User: An arginine on one of the target's helices sits among an aspartate, a tyrosine and a phenylalanine from a nanobody. The target is the delta subunit of phenylphosphate carboxylase from Gemmatimonadota, possibly just one domain of it.

Target sequence: MSSISAESARKVRVVLLDVDGVMTDGGLYYSASDRGEAEGRRFHVHDGLAVHMLRRAGVEVAVVSGKISAPVRKRAESLGIVEIHQVSAFGKLEAVDGILRRLGATWDEAAFLADDLADLPVLREVGLPAAVANAVPEVREAAGWLGEVPGGAGAVREFAEALLKGRGEWASLVEGYVAECVEHWRSKQGE

Starting nanobody: QVQLQESGGGLVQSGGSLRLSCAASRNISRFYAIGWYRQAPGNQRELVASITDFGITIYVDSVKGRFTISRDIAENTVYLQMNSLNPEDTAVYYCKGSQARFGKESDYWGKGTQVTVSS

How do the two fit together?

Reply: All structures and effects here are computed, not measured, with each effect coming from a comparison of predicted interfaces. Numbering runs sequentially along each chain, without an antibody scheme.

That arginine is the target's R56. The binder's CDR2 lies across the helices carrying R56 and E180, its CDR1 reaches the target's R55 and E77, and its CDR3 sits by the target's R13 and E60. Each mutant is built on the best design so far, the current lead, and compared with it.

User: What happens with S to L at position 29, D to E at 53 and I to Y at 58?

Reply: Computed binding goes down sharply, and the mutant has no reliable pose. In the starting design, the binder's D53 forms a salt bridge with the target's R56, S29 bonds to R55 through its backbone, and I58 rests on E183. All three replacements are larger and may crowd the interface, but their effects cannot be separated.

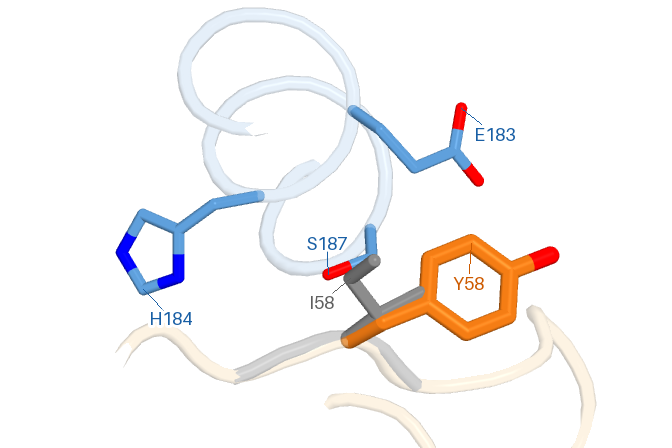
I to Y at position 58, with the mutant laid onto the earlier pose, showing the old side chain in gray, the new one in orange and the target's E183, H184 and S187 in blue. Here and below, any dashes link polar atoms that lie close in one sampled model; a bond that most other predictions lack is treated as absent in the text.

User: And D to Y at position 53 with T to Y at 57?

Reply: Predicted affinity is much lower, with no dependable placement. Tyrosine lacks the charge that pairs the binder's D53 with the target's R56. At 57, a bulky ring replaces a small threonine that hydrogen-bonds to the target's H184. Either change could be responsible.

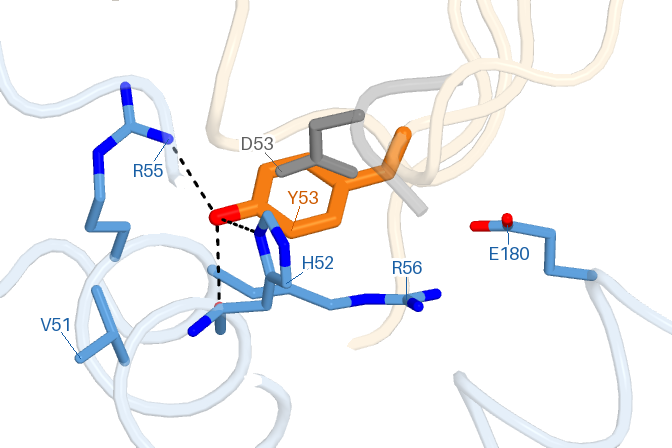
D to Y at position 53, near the target's H52, R55, R56 and E180.

User: What does F to Y at position 54 do alone?

Reply: The modelled interaction gets weaker. The binder's F54, in CDR2, nestles between helices against the target's L49, H52, M53, R56, Y177 and E180. An added hydroxyl needs room and a polar partner, and may lack them here, though the mutant's pose is too uncertain to tell.

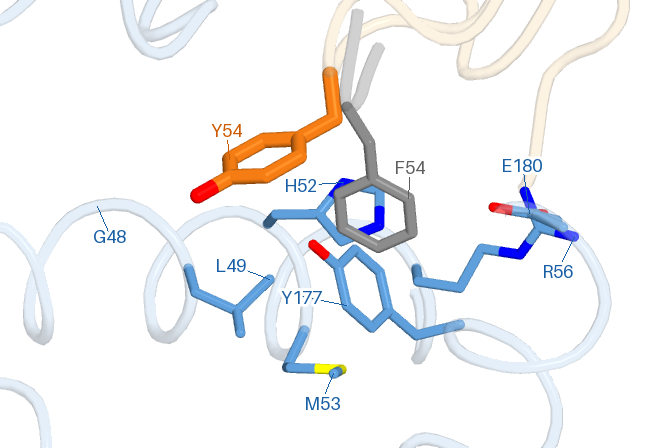
F to Y at position 54, among the target's L49, H52, M53, R56, Y177 and E180.

User: How about R to V at position 30, F to H at 54 and G to L at 103?

Reply: The predicted effect is strongly negative, and no clear binding mode emerges. Valine is much shorter than the binder's R30, which reaches the target's V82. Histidine brings a smaller, more polar ring to the partly hydrophobic pocket around 54. Leucine adds bulk where G103 only grazes the target's G58. Any of these might contribute.

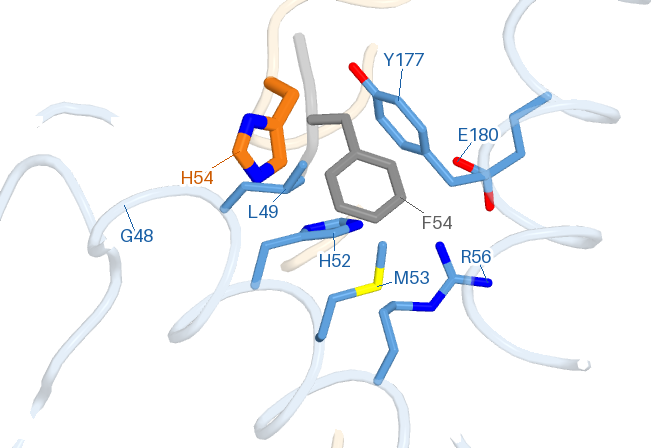
F to H at position 54, beside the target's L49, H52, M53 and Y177.

User: What about N to M at position 27?

Reply: Computed binding goes up. In CDR1, the binder's N27 hydrogen-bonds to the backbone of the target's E77. Methionine gives that up and lies against E77, G80 and V82, where a helix runs into a loop, a surface that seems to suit a flexible, nonpolar chain.

Nearby, the binder's S29 gains hydrogen bonds to the backbone of E77 and G80, and its R30 takes over from R101 in a salt bridge with the target's E60. The benefit may therefore come partly from a reseated CDR1. This mutant becomes the current lead.

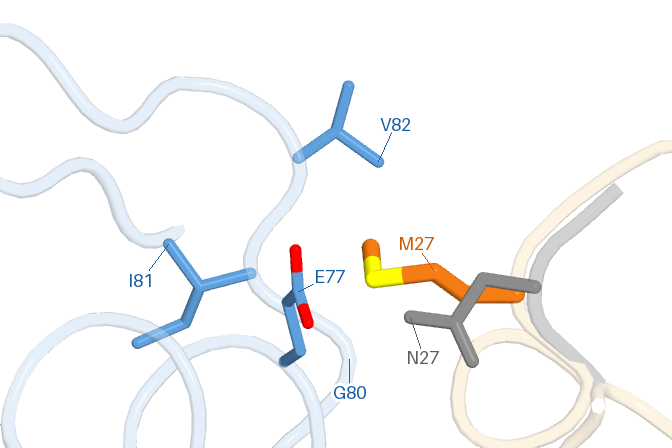
N to M at position 27, next to the target's E77, G80, I81 and V82.

User: What comes of R to K at position 30, Y to F at 32 and I to F at 58?

Reply: Predicted affinity is lower. The binder's K30 still touches the target's R55 and V82, but lacks arginine's salt bridge with E60 and its hydrogen bond to the G80 backbone. F32 rests on R56 as tyrosine does. F58 spreads onto the target's E180 and H184, while the binder's T52 loses its hold on E180.

The binder's R101 regains E60, yet the new contacts do not offset the losses. Arginine's broad, branched tip may matter beyond its charge, though this mutant does not isolate it.

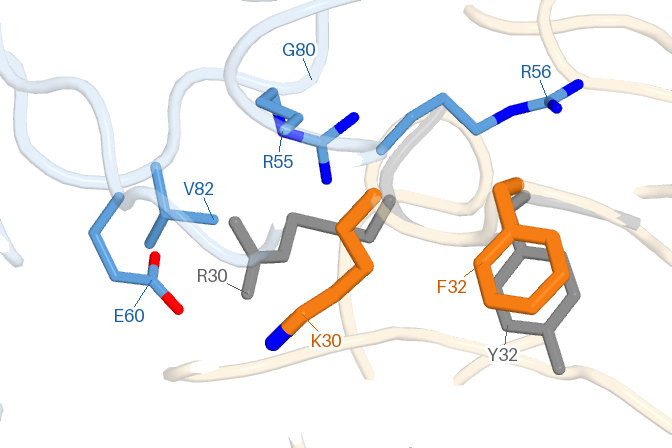
R to K at position 30 and Y to F at position 32, with the target's R55, R56, E60, G80 and V82.

User: How does F to Y at position 54 fare now that M27 is present?

Reply: The modelled interaction gets far weaker. The binder's F54 occupies the same pocket by the target's L49, M53 and Y177, and the tyrosine version cannot be placed with confidence. The change in CDR1 apparently does nothing to accommodate the hydroxyl.

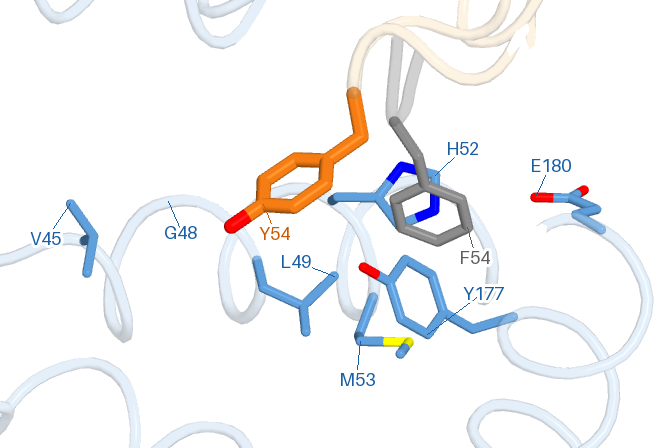
F to Y at position 54, surrounded by the target's L49, H52, M53, Y177 and E180.

User: And M to Y at position 27?

Reply: Computed binding drops steeply, leaving no trustworthy pose. The binder's methionine can bend along the target's E77, G80 and V82, whereas tyrosine's rigid ring may fit that surface poorly. Simply enlarging this side chain does not appear to help.

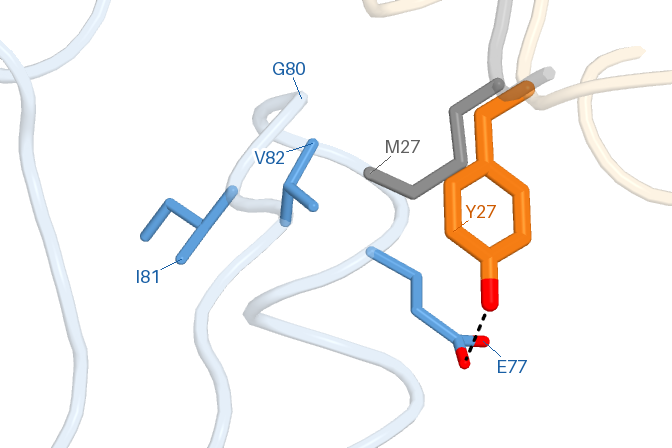
M to Y at position 27, by the target's E77, G80, I81 and V82.

User: What about D to S at position 53 with I to A at 58?

Reply: The predicted effect is large and negative, and the pose is unresolved. Serine cannot make the salt bridge between the binder's D53 and the target's R56, and alanine offers little of I58's contact with the target's E183. Both losses are plausible causes.

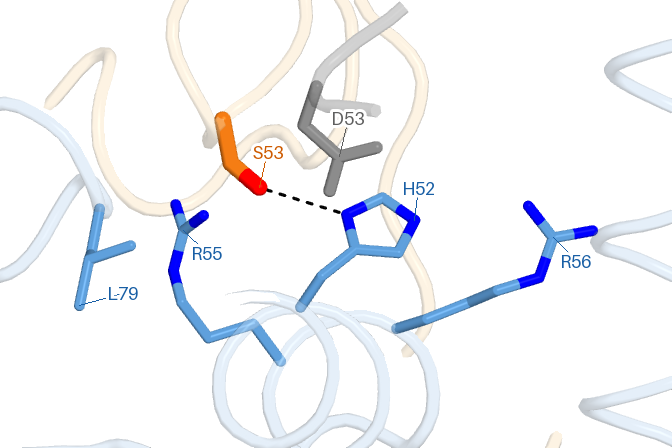
D to S at position 53, near the target's H52, R55, R56 and L79.

User: What happens with F to Y at position 54 together with I to L at 56?

Reply: Predicted affinity is higher. The binder's Y54 stays against the target's L49, H52, R56, Y177 and E180, but no longer touches M53. L56 keeps isoleucine's contacts with E180, C181 and H184 while letting go of Y177. A few contacts fade elsewhere, including the backbone bond from the binder's S29 to the target's R55.

Tyrosine alone lowers computed binding on this same background, so leucine changes how it is tolerated. Perhaps branching farther from the backbone leaves the ring room to settle, although the contacts do not explain the gain, and leucine is not tested alone. Both mutations pass into the current lead.

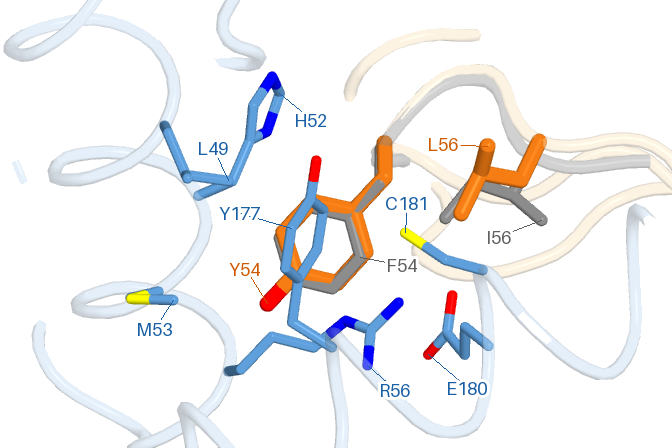
F to Y at position 54 and I to L at position 56, against the target's L49, H52, M53, R56, Y177, E180 and C181.

User: How about S to H at position 29, I to R at 58 and F to P at 102?

Reply: The modelled interaction gets much weaker, with no settled pose. The binder's small S29 bonds to the backbone of the target's E77 and touches S78, where histidine may be cramped. Arginine replaces I58's nonpolar contact with the target's E183. In CDR3, proline removes the ring covering the target's R13, V14, E60 and L103. The loss cannot be assigned among them.

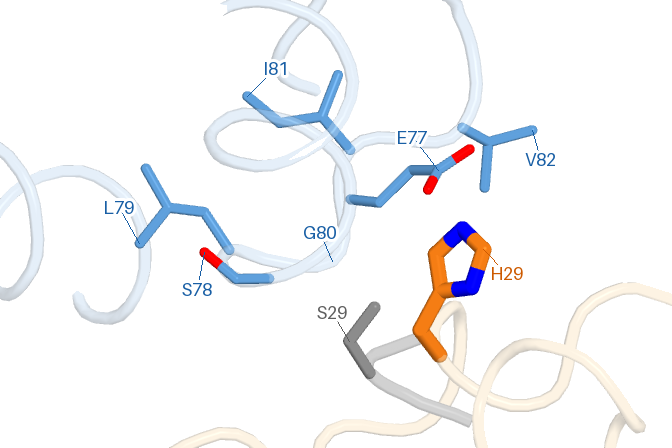
S to H at position 29, alongside the target's E77, S78, L79 and G80.

User: And M to N at position 27, A to E at 33 and T to I at 57?

Reply: Computed binding goes down a long way. The binder's N27 makes no lasting contact, its S29 loses the bond to the target's E77, and its R30 loses both E60 and the G80 backbone. That largely reverses what methionine brings, suggesting that M27 helps seat the loop.

The other mutations may also contribute. The binder's E33 adds a charge without a target partner, and I57 bonds through its backbone to the target's H184 and S187 but lacks threonine's side-chain bond to H184.

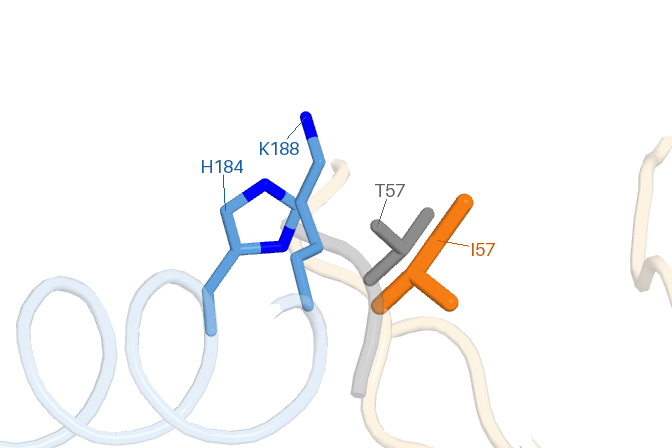
T to I at position 57, near the target's H184 and K188.

User: What do S to D at position 29 and F to E at 102 do?

Reply: Predicted affinity is far lower, and the binder has no convincing placement. Its D29 would put a negative charge by the backbone of the target's E77. Its E102 trades an aromatic ring for another negative charge, near the target's R13 but also beside E60 and the nonpolar V14 and L103. Repulsion and lost packing are both possible explanations.

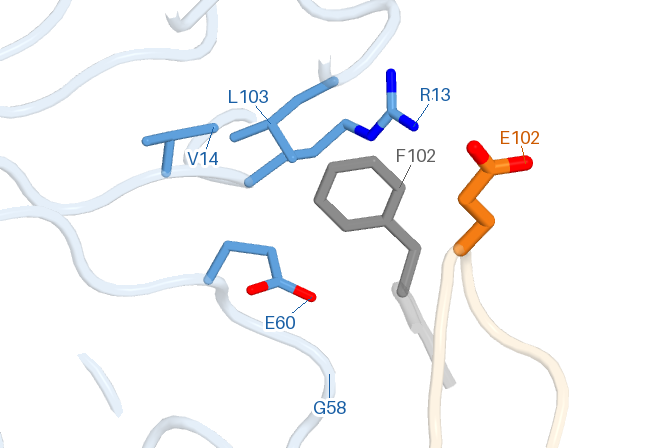
F to E at position 102, with the mutant laid onto the earlier pose, by the target's R13, V14, E60 and L103.

User: What about Y to F at position 54, T to V at 57 and R to P at 101?

Reply: The predicted effect is heavily negative, without a credible pose. Valine lacks the hydroxyl that links the binder's T57 to the target's H184. Proline removes R101's bond to the backbone of the target's R102 and may distort CDR3. Phenylalanine fills the pocket in earlier leads, so this result does not show that position 54 needs a hydroxyl.

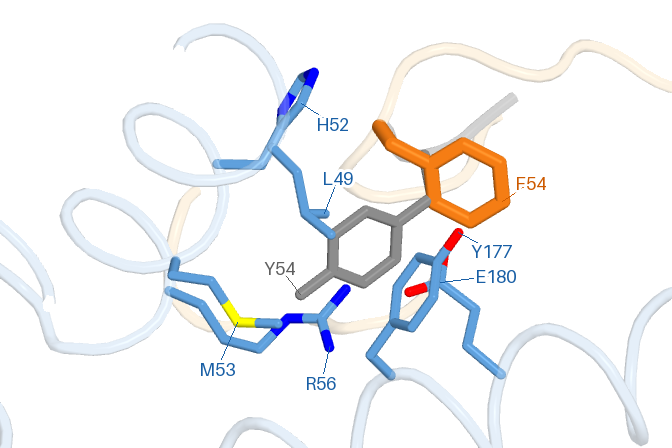
Y to F at position 54, among the target's L49, H52, M53, R56, Y177 and E180.

User: And A to T at position 33, Q to Y at 99 and K to V at 104?

Reply: The modelled interaction gets stronger. None of these binder positions touches the target consistently, before or after. Elsewhere, the binder's I58 gains contact with the target's H184, and its F102 forms a backbone hydrogen bond to E60. The mutations may shape the loops indirectly, but the contacts do not reveal which matters. All three join the current lead.

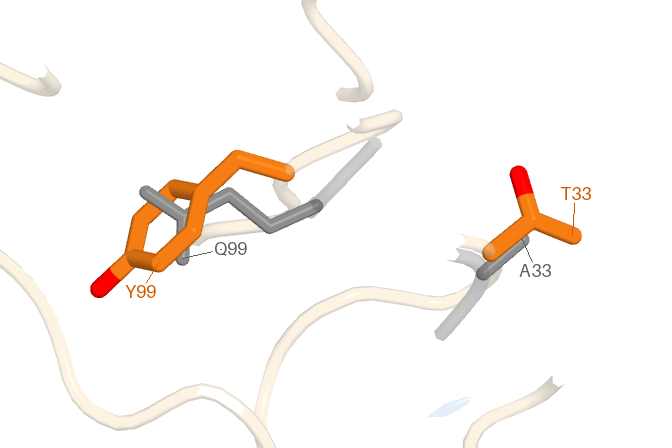
A to T at position 33 and Q to Y at position 99, with no target residue close enough to be drawn.

User: Which design comes out best overall?

Reply: That last mutant, which differs from the start by M27, T33, Y54, L56, Y99 and V104. Its predicted affinity is much higher than the starting design's, though confidence in its modelled interface is only moderate.

Final nanobody: QVQLQESGGGLVQSGGSLRLSCAASRMISRFYTIGWYRQAPGNQRELVASITDYGLTIYVDSVKGRFTISRDIAENTVYLQMNSLNPEDTAVYYCKGSYARFGVESDYWGKGTQVTVSS

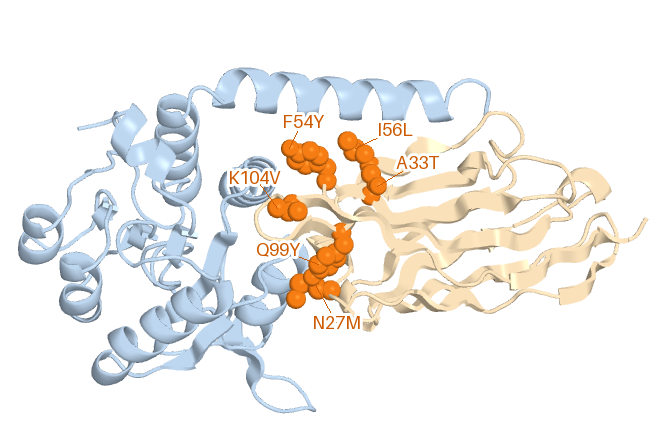
The whole final complex, with the target in pale blue, the binder in pale orange and the side chains that differ from the start as orange spheres.

User: So what does this target want from a binder?

Reply: In CDR2, the predictions favor an aromatic ring at 54 in the pocket by the target's L49, H52 and Y177, either phenylalanine with I56 or, better, tyrosine with L56. Around it, the leading designs keep D53 paired with the target's R56, T52 and T57 hydrogen-bonded to E180 and H184, and I58 against E183.

In CDR1, they favor flexible, nonpolar M27 against the target's E77 and G80, with a small polar S29 for the nearby backbone and R30 reaching E60. In CDR3, they keep F102 over the target's R13, V14 and L103. Support for the unchanged residues is less direct, since they are altered only in combinations or, like T52, not at all.

The predictions argue against tyrosine at 27 and against Y54 beside I56. More tentatively, they discourage losing the charge at 53 or the hydroxyl at 57, adding bulk or charge at 29, and putting proline at 101 or 102.